User: The target is a ResA-related thiol:disulfide oxidoreductase from Brachybacterium, possibly a single domain of it, and the binder is a nanobody.

Target sequence: MEIPPEVRAAPLEVRGTTYSGDDFDSAALRGAPLVINVWYASCPPCRVEAPALKAVHADYGPPGVEFVGVNTRDKAGPAAAFEETFGITYPSIPDPDGAVIASMDGSVSPNAVPTTLILDAEGRVAARITNAADQSTLESLLDAVLEEGA

Starting nanobody: QVQLVESGGGLVQAGGSLRLACIASGRLPPRDTVAWFRQAPGKEREFVAAIQWYGGITYYGESVKGRFTISRDNAKNTVYLQMNRLKPEDTAVYFCAAMKSMSRPVDIEENFDFWGQGTQVTVSS

This is the structural model for those sequences.
């Protein structure tokens, strides 16, 4: 689902502590688009989309587009194993009690994993992908959001 | 398929200035990065400068930092390299190149997908 700029809701704030112990706050990342990927390690469609996320991160990631995962179930060990297997290098926030997802103002259904959000440079939800994302869809949506900031 | 054409090369005396232009045949996607590389006779191709197409973030090689300025005009699909305080060591063929990434290292020529044919810059002493 792609959301036109004129009807986007207020900026979304995502906060938490990553598996590595670093604080994450999406409000500090205004000025660049942000990809938020909701996942867990034993999720089959999460494994299907992981290569696309890796490839898009390699070409769009910092210093360009920022990326963060929100992991709904896993302790650090299984999350790290998934990340190593699929070459995921951007950070994730553990959210086993659903507090981070709940703070997203209904942008993510707890039952819809994987979900990928693309926020524009102002932090507003510009696109939502439910189920496994593919590389061409992610690239098309990111190109559109980047064009808005041109 | 985008084509890149360089212009503005020529002969200039040491201490002088020259402005190169790199014109793209079509619209570059916002994720693209455009760079200048140069190759002097008998030497390896060397990174000079790069700019993100829509983001405007710039990068410079150490040998040109402070003397060269890269800029872009998105409406004209053009990237410029302003070369000031030219030295004989700047004599080279200058190549414009583009890569389909805003994130990959800009100083690795293998990351660049499209290349111009080059324009000669000769700096006389």
């Amino acid at each position: 689902m792609e959301i036109p700029p004129e009807v986007r809701a207020a900026p979304l704030e995502v906060r938490g502590t990553t598996y590595s112990g670093d604080d994450f706050d999406s409000a500090a990342l205004r000025g660049a688009p942000l990809v938020i990927n909701v996942w867990y390690a034993s999720c089959p469609p999460c494994r299907v989309e992981a290569p696309a996320l890796k490839a898009v991160h390699a070409d769009y990631g910092p210093p360009g587009v920022e990326f963060v995962g929100v992991n709904t179930r896993d302790k650090a060990g299984p999350a790290a194993a998934f990340e190593e297997t699929f070459g995921i290098t951007y950070p994730s926030i553990p959210d086993p009690d659903g507090a981070v997802i709940a703070s997203m103002d209904g942008s993510v259904s707890p039952n819809a994993v994987p979900t990928t959000l693309i926020l524009d440079a102002e932090g507003r939800v510009a696109a939502r992908i439910t189920n496994a994302a593919d590389q061409s869809t992610l690239e098309s949506l990111l190109d559109a959001v980047l064009e808005e900031g041109a | 398929q985008v084509q890149l054409v360089e212009s503005g090369g020529g002969l200039v005396q040491a201490g002088g200035s020259l402005r190169l232009a790199c014109i793209a045949s079509g619209r570059l996607p916002p994720r693209d990065t455009v760079a200048w590389f140069r190759q002097a006779p008998g030497k390896e191709r060397e990174f000079v400068a790069a700019i993100q197409w829509y983001g405007g973030i710039t990068y410079y090689g150490e040998s040109v930092k402070g003397r060269f300025t890269i800029s872009r005009d998105n409406a004209k699909n053009t990237v410029y390299l302003q070369m000031n305080r030219l030295k004989p060591e700047d004599t080279a063929v200058y190549f414009c190149a583009a890569m389909k990434s805003m994130s990959r290292p800009v100083d690795i020529e293998e990351n660049f997908d499209f290349w111009g044919q080059g324009t000669q810059v000769t700096v006389s002493s």

Numbering runs sequentially along each chain, without an antibody scheme. What is the site like?

Reply: It is an acidic surface with hydrophobic patches. One target helix carries D59 and Y60 and leads into the loop G61 to G64, while another carries E139, D143, L146 and E147. The binder's CDR3 lies along the first and its CDR1 mostly along the second. All structures and effects here come from a model's assessment of the interface, so they are computed rather than measured.

User: What does P29K in the binder's CDR1 do in the first round?

Reply: It is predicted to bind better and becomes the parent sequence. Proline has no steady contact, whereas lysine grazes target D143, and binder P30 loses its packing against that residue. A positive charge plausibly suits this acidic helix.

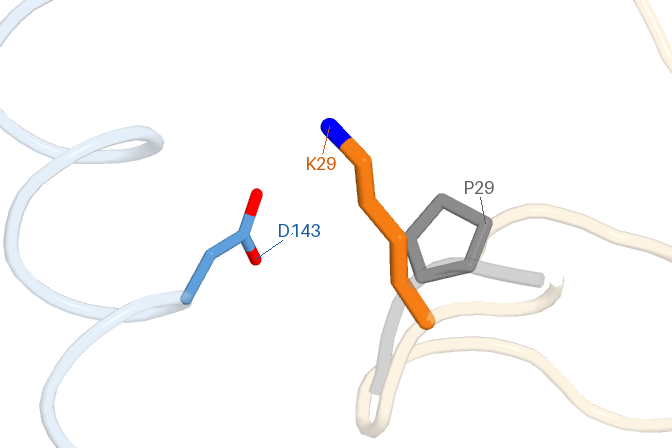
P29K beside target D143, with the old side chain gray, the new one orange and target residues blue. Dashes in these pictures mark polar contacts in a single prediction; the text goes by what most predictions agree on, which may be fewer bonds.

User: And G55R, in CDR2?

Reply: Predicted binding improves, so the change is kept. Glycine makes no lasting contact, but arginine reaches the edge of target G31 and A32, and binder I57 now rests against target P63. The benefit may be partly indirect.

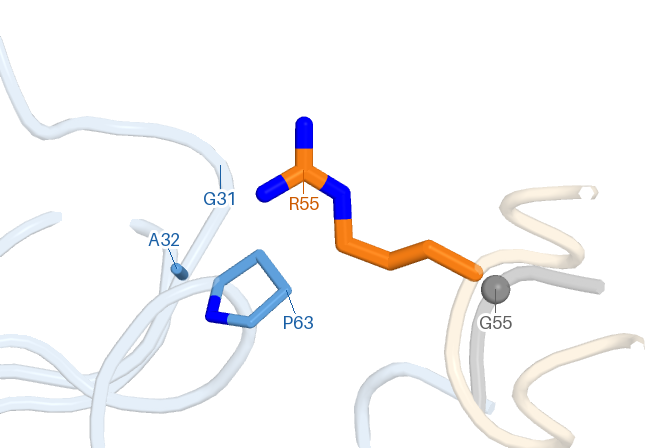
G55R with target G31, A32 and P63.

User: What about P30K in CDR1?

Reply: This variant is predicted to bind better and is carried forward. Proline lies against target L146, E147 and A150. Lysine keeps the L146 and E147 packing, hydrogen bonds to the backbone of G149, and bonds to E147 through its own backbone. Proline lacks a backbone NH, which may explain part of the gain.

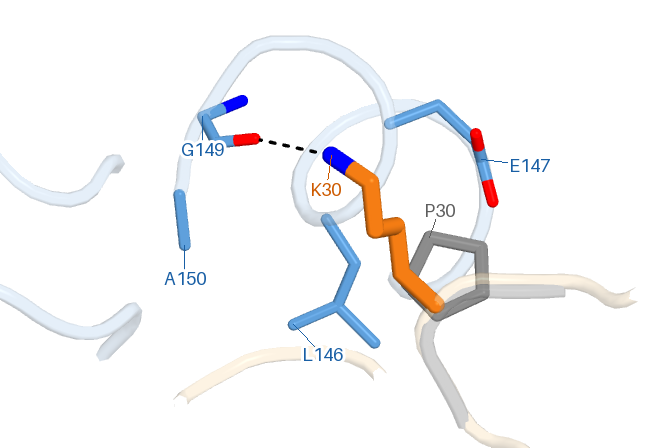
P30K with target L146, E147, G149 and A150.

User: How does S103G fare in CDR3?

Reply: It is predicted to bind far worse, and serine stays. Serine hydrogen bonds to the target backbone at D59, Y60 and G61, while glycine only skims this stretch. Losing the hydroxyl probably removes an anchor at the helix end.

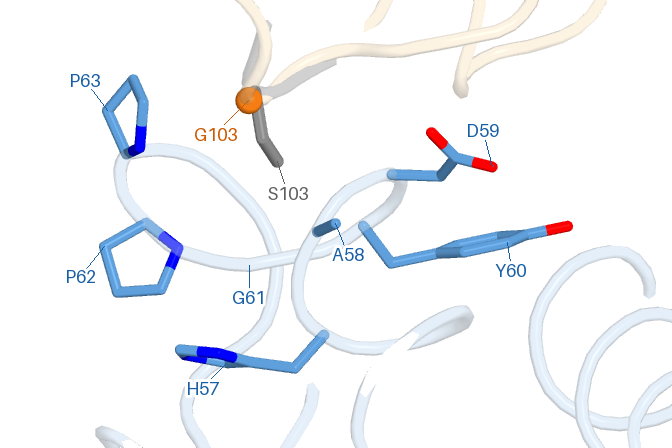
S103G with target H57 through P63.

User: What happens with Q52M+I57W in CDR2?

Reply: The pair is predicted to bind much worse and is dropped. Methionine loses glutamine's light contact with target P63 and G64, while tryptophan sits against P63 as isoleucine does. Either lost polarity or added bulk could be responsible.

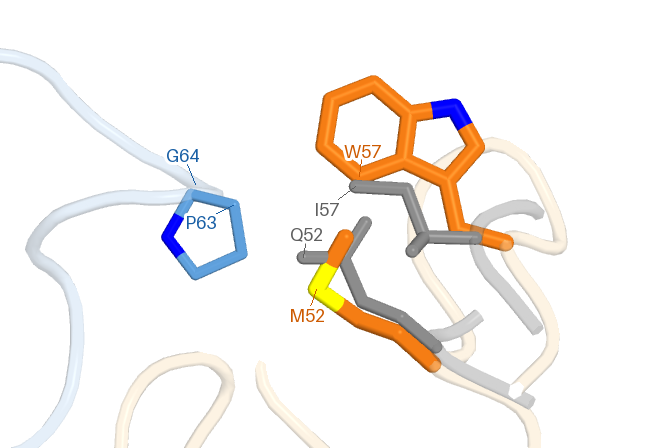
Q52M+I57W with target P63 and G64.

User: And D32Y+I108T, in CDR1 and CDR3?

Reply: Together they are predicted to bind better, and both join the parent sequence. Neither position steadily contacts the target, before or after. Elsewhere, binder R31 gains salt bridges to target D59 and E139, while binder S103 trades its bond to the Y60 backbone for one to A58 and stops packing against D59. The loops may settle differently, but neither change can be credited alone.

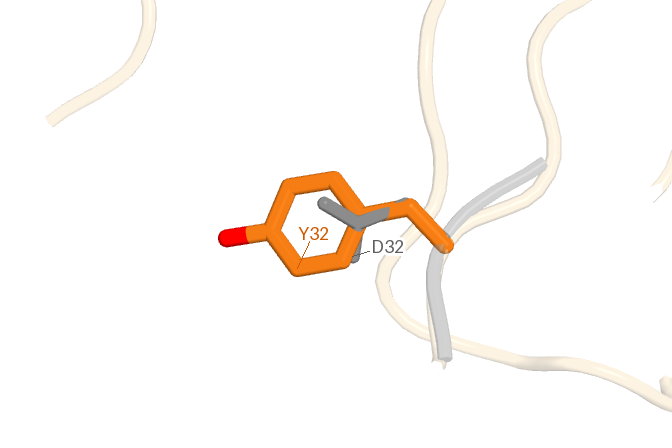
D32Y, with no target residue near enough to draw.

User: What does R55Y do?

Reply: Predicted binding is far worse, so arginine remains. It lightly touches target R30 to A32, P63 and G64, whereas the tyrosine variant cannot be placed reliably. A rigid ring may fit poorly between these loops, though no contacts establish that.

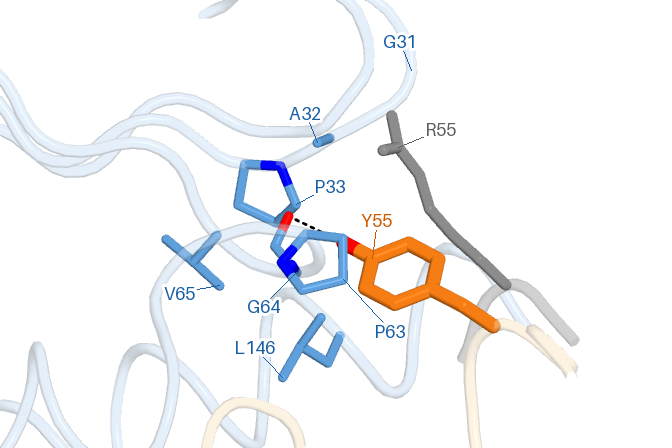
R55Y with target G31 to P33, P63 to V65 and L146.

User: How about R104G in CDR3?

Reply: The variant is predicted to bind far worse and is set aside. Arginine forms a salt bridge with target D59, and with glycine the binding position becomes uncertain. Losing the charge pair is a likely cause, perhaps along with a looser loop.

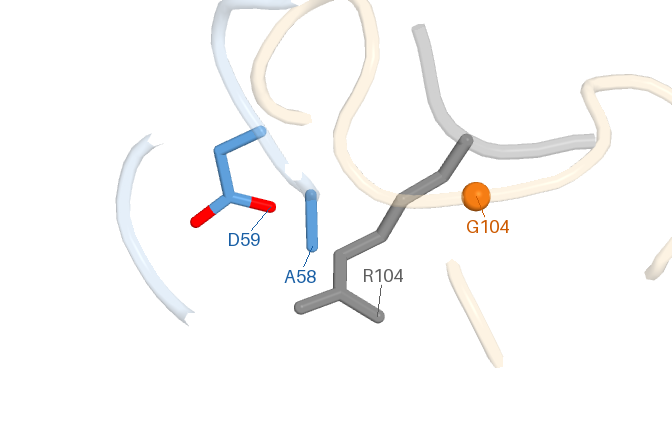
R104G laid onto the parent's pose, with target A58 and D59.

User: What comes of M102R+S103H?

Reply: Much worse binding is predicted, and neither is kept. Binder M102 nestles against target Y60, G64 and L146 and shares a backbone hydrogen bond with D59, while S103 bonds to the nearby target backbone. The variant has no dependable placement. Charge in a hydrophobic patch or a ring in serine's small space could each be at fault.

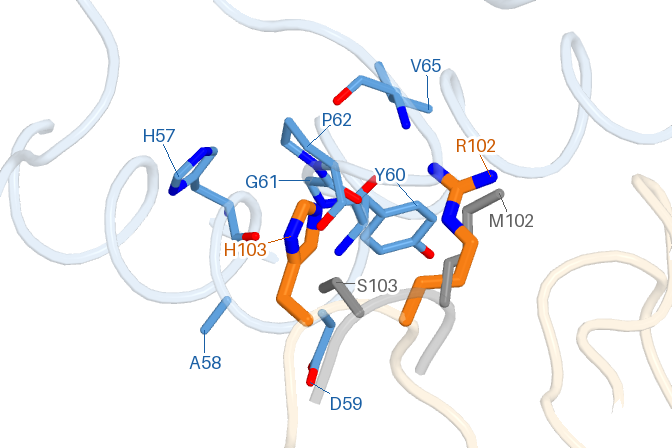
M102R+S103H laid onto the parent's pose, with target H57 through P62 and V65.

User: And the neighbouring change, S101Q?

Reply: It is predicted to bind far worse, leaving the parent sequence as it is. Serine hydrogen bonds to the backbone of target D59. Glutamine still bonds to D59, but that backbone link goes. Binder R31 exchanges its D59 and E139 bridges for D143, and K30 leaves target L146, although R55 gains a bond to the P63 backbone. The longer side chain seems to shift the interface.

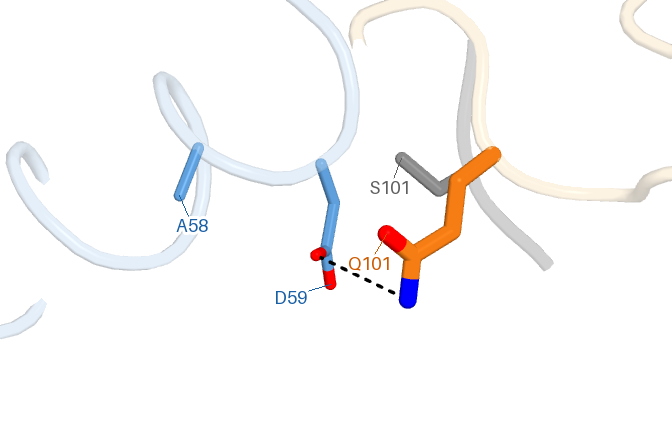
S101Q with target A58 and D59.

User: What is the effect of R55F?

Reply: This one is predicted to bind worse and is not kept. Phenylalanine replaces arginine's glancing contacts with firmer packing against target A32 and G64. Other contacts appear, including a salt bridge from binder K29 to target D143, but the R31 bridge to E139 and the S103 bond to A58 disappear. Extra packing apparently does not make up for what is lost.

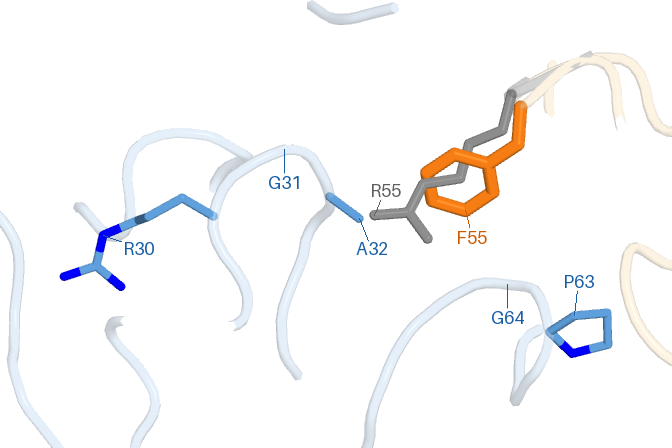
R55F with target R30 to A32, P63 and G64.

User: How does Q52W do?

Reply: Predicted binding falls sharply, so glutamine stays. Tryptophan presses against target P63, which glutamine only brushes. Binder Y54 loses target A150, and the S103 bond to A58 moves back to Y60. The large ring may nudge its neighbours out of place.

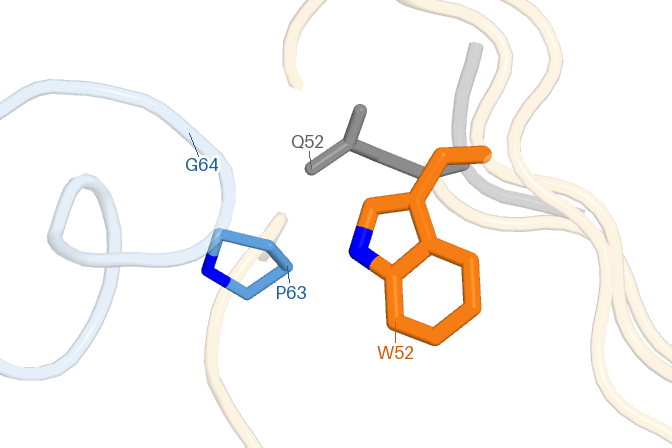
Q52W with target P63 and G64.

User: What about R55I+R104Y?

Reply: The combination is predicted to bind far worse and is discarded. It removes the arginine beside the target loops and the one paired with target D59, and no reliable complex emerges. Both positions suffer from other substitutions made singly, so either could contribute.

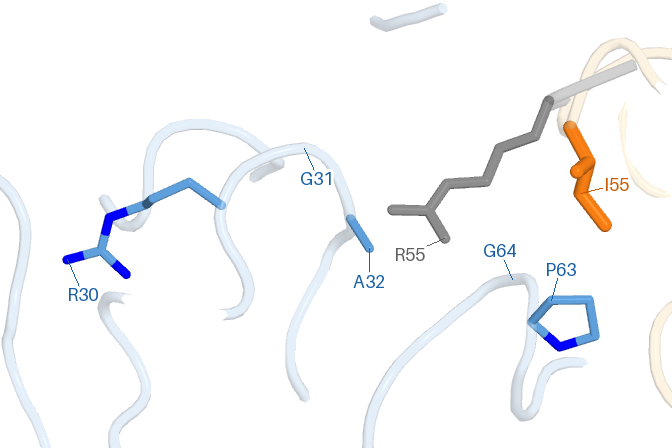
R55I with target R30 to A32, P63 and G64.

User: And S103Y+R104I?

Reply: Again the prediction is much worse binding, and the parent sequence stands. Serine's hydroxyl, which bonds to the target backbone, and arginine's charge, which pairs with D59, are both gone, and the variant's position is unresolved. Bulky, largely hydrophobic residues probably cannot fill these polar roles.

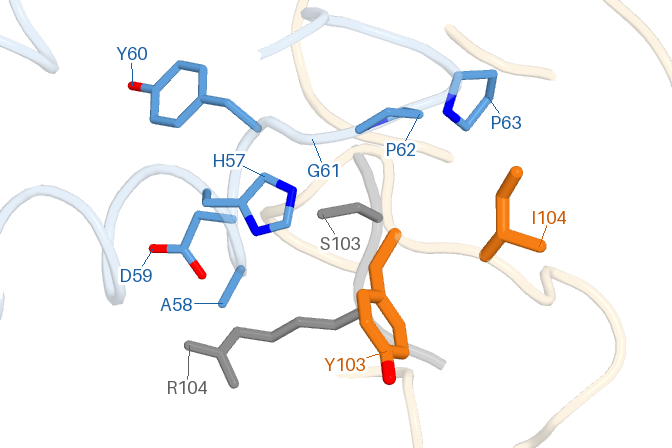
S103Y+R104I with target H57 through P63.

User: What does R31S do in CDR1?

Reply: It is predicted to bind about equally well, and the parent sequence keeps arginine. Serine gives up the bridges to target D59 and E139 and a hydrogen bond to Y60, but still lies against Y60 and bonds to D143. Binder K29 also gains a salt bridge to D143, which may compensate.

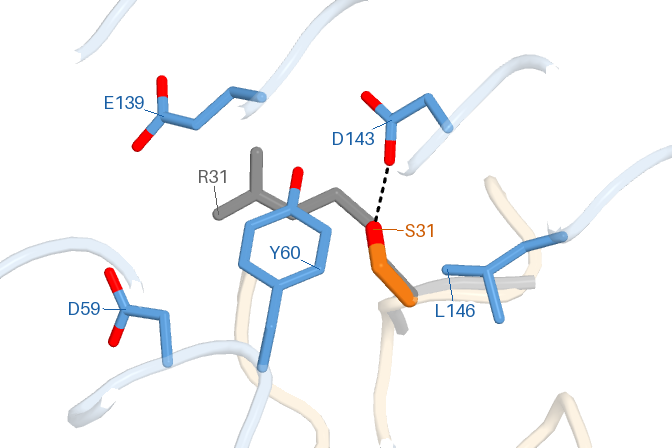
R31S with target D59, Y60, E139, D143 and L146.

User: How does R31I+I57F turn out?

Reply: This pair is predicted to bind far worse and is rejected. In the parent, R31 engages target D59, Y60 and E139, and I57 meets P63. The variant yields no trustworthy arrangement, so contacts cannot explain the drop. Position 31 may need polarity, or position 57 may resist a ring.

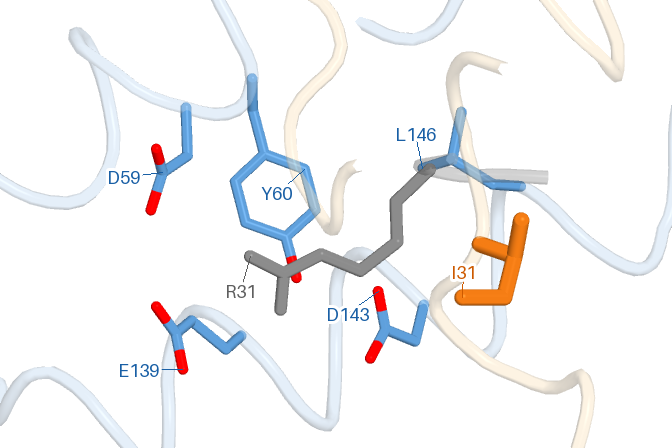
R31I laid onto the parent's pose, with target D59, Y60, E139, D143 and L146.

User: And K29P+R55G, which restores the starting residues there?

Reply: Far worse binding is predicted, so lysine and arginine stay. Proline only grazes target E147, where lysine also reaches D143, and glycine brushes A150 instead of the loops around G31 and P63. Binder R31 loses its salt bridges and I57 leaves P63. Lightly contacting residues may thus support their neighbours, though this round cannot separate the two.

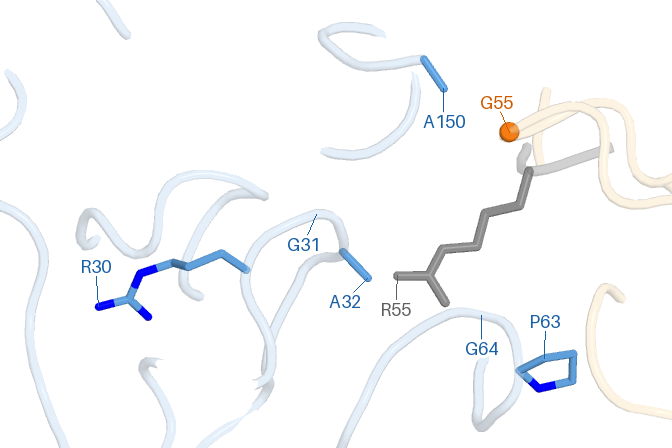
R55G with target R30 to A32, P63, G64 and A150.

User: Which design is best overall?

Reply: The one carrying P29K+P30K+D32Y+G55R+I108T. It is predicted to bind far better than the start, with a confidently modelled interface.

Final sequence: QVQLVESGGGLVQAGGSLRLACIASGRLKKRYTVAWFRQAPGKEREFVAAIQWYRGITYYGESVKGRFTISRDNAKNTVYLQMNRLKPEDTAVYFCAAMKSMSRPVDTEENFDFWGQGTQVTVSS

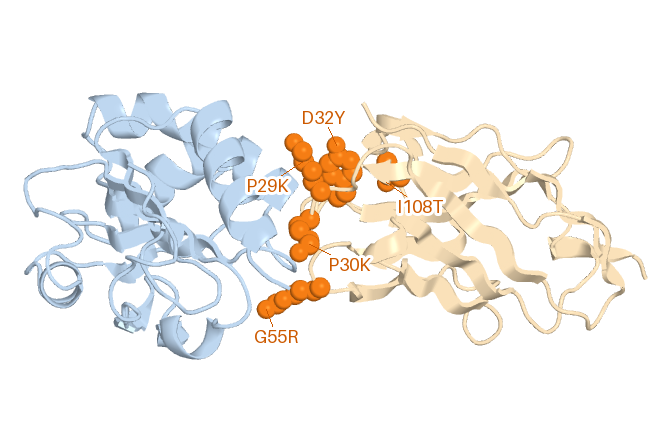
The whole final complex, with the target pale blue, the binder pale orange and side chains that differ from the start as orange spheres.

User: What does this target want from a binder?

Reply: The predictions favor a CDR3 fitted closely to the helix end around target D59: small hydrogen bonding serines at binder positions 101 and 103, a hydrophobic M102 against target Y60 and L146, and a positive R104.

In CDR1 they favor positive or polar residues facing the acidic helix, with R27 pairing with target E147, K29 near D143, and K30 bonding to the target's tail. Position 31 accepts arginine or serine. In CDR2 they favor a flexible R55 over glycine or an aromatic ring, with Y54 against target A32, P33 and L146, and I57 against P63.

They argue against glycine at binder positions 103 or 104, glutamine at 101 and tryptophan at 52. Charge at 102 and rings at 57, 103 or 104 also look unfavorable, though that evidence comes only from paired changes.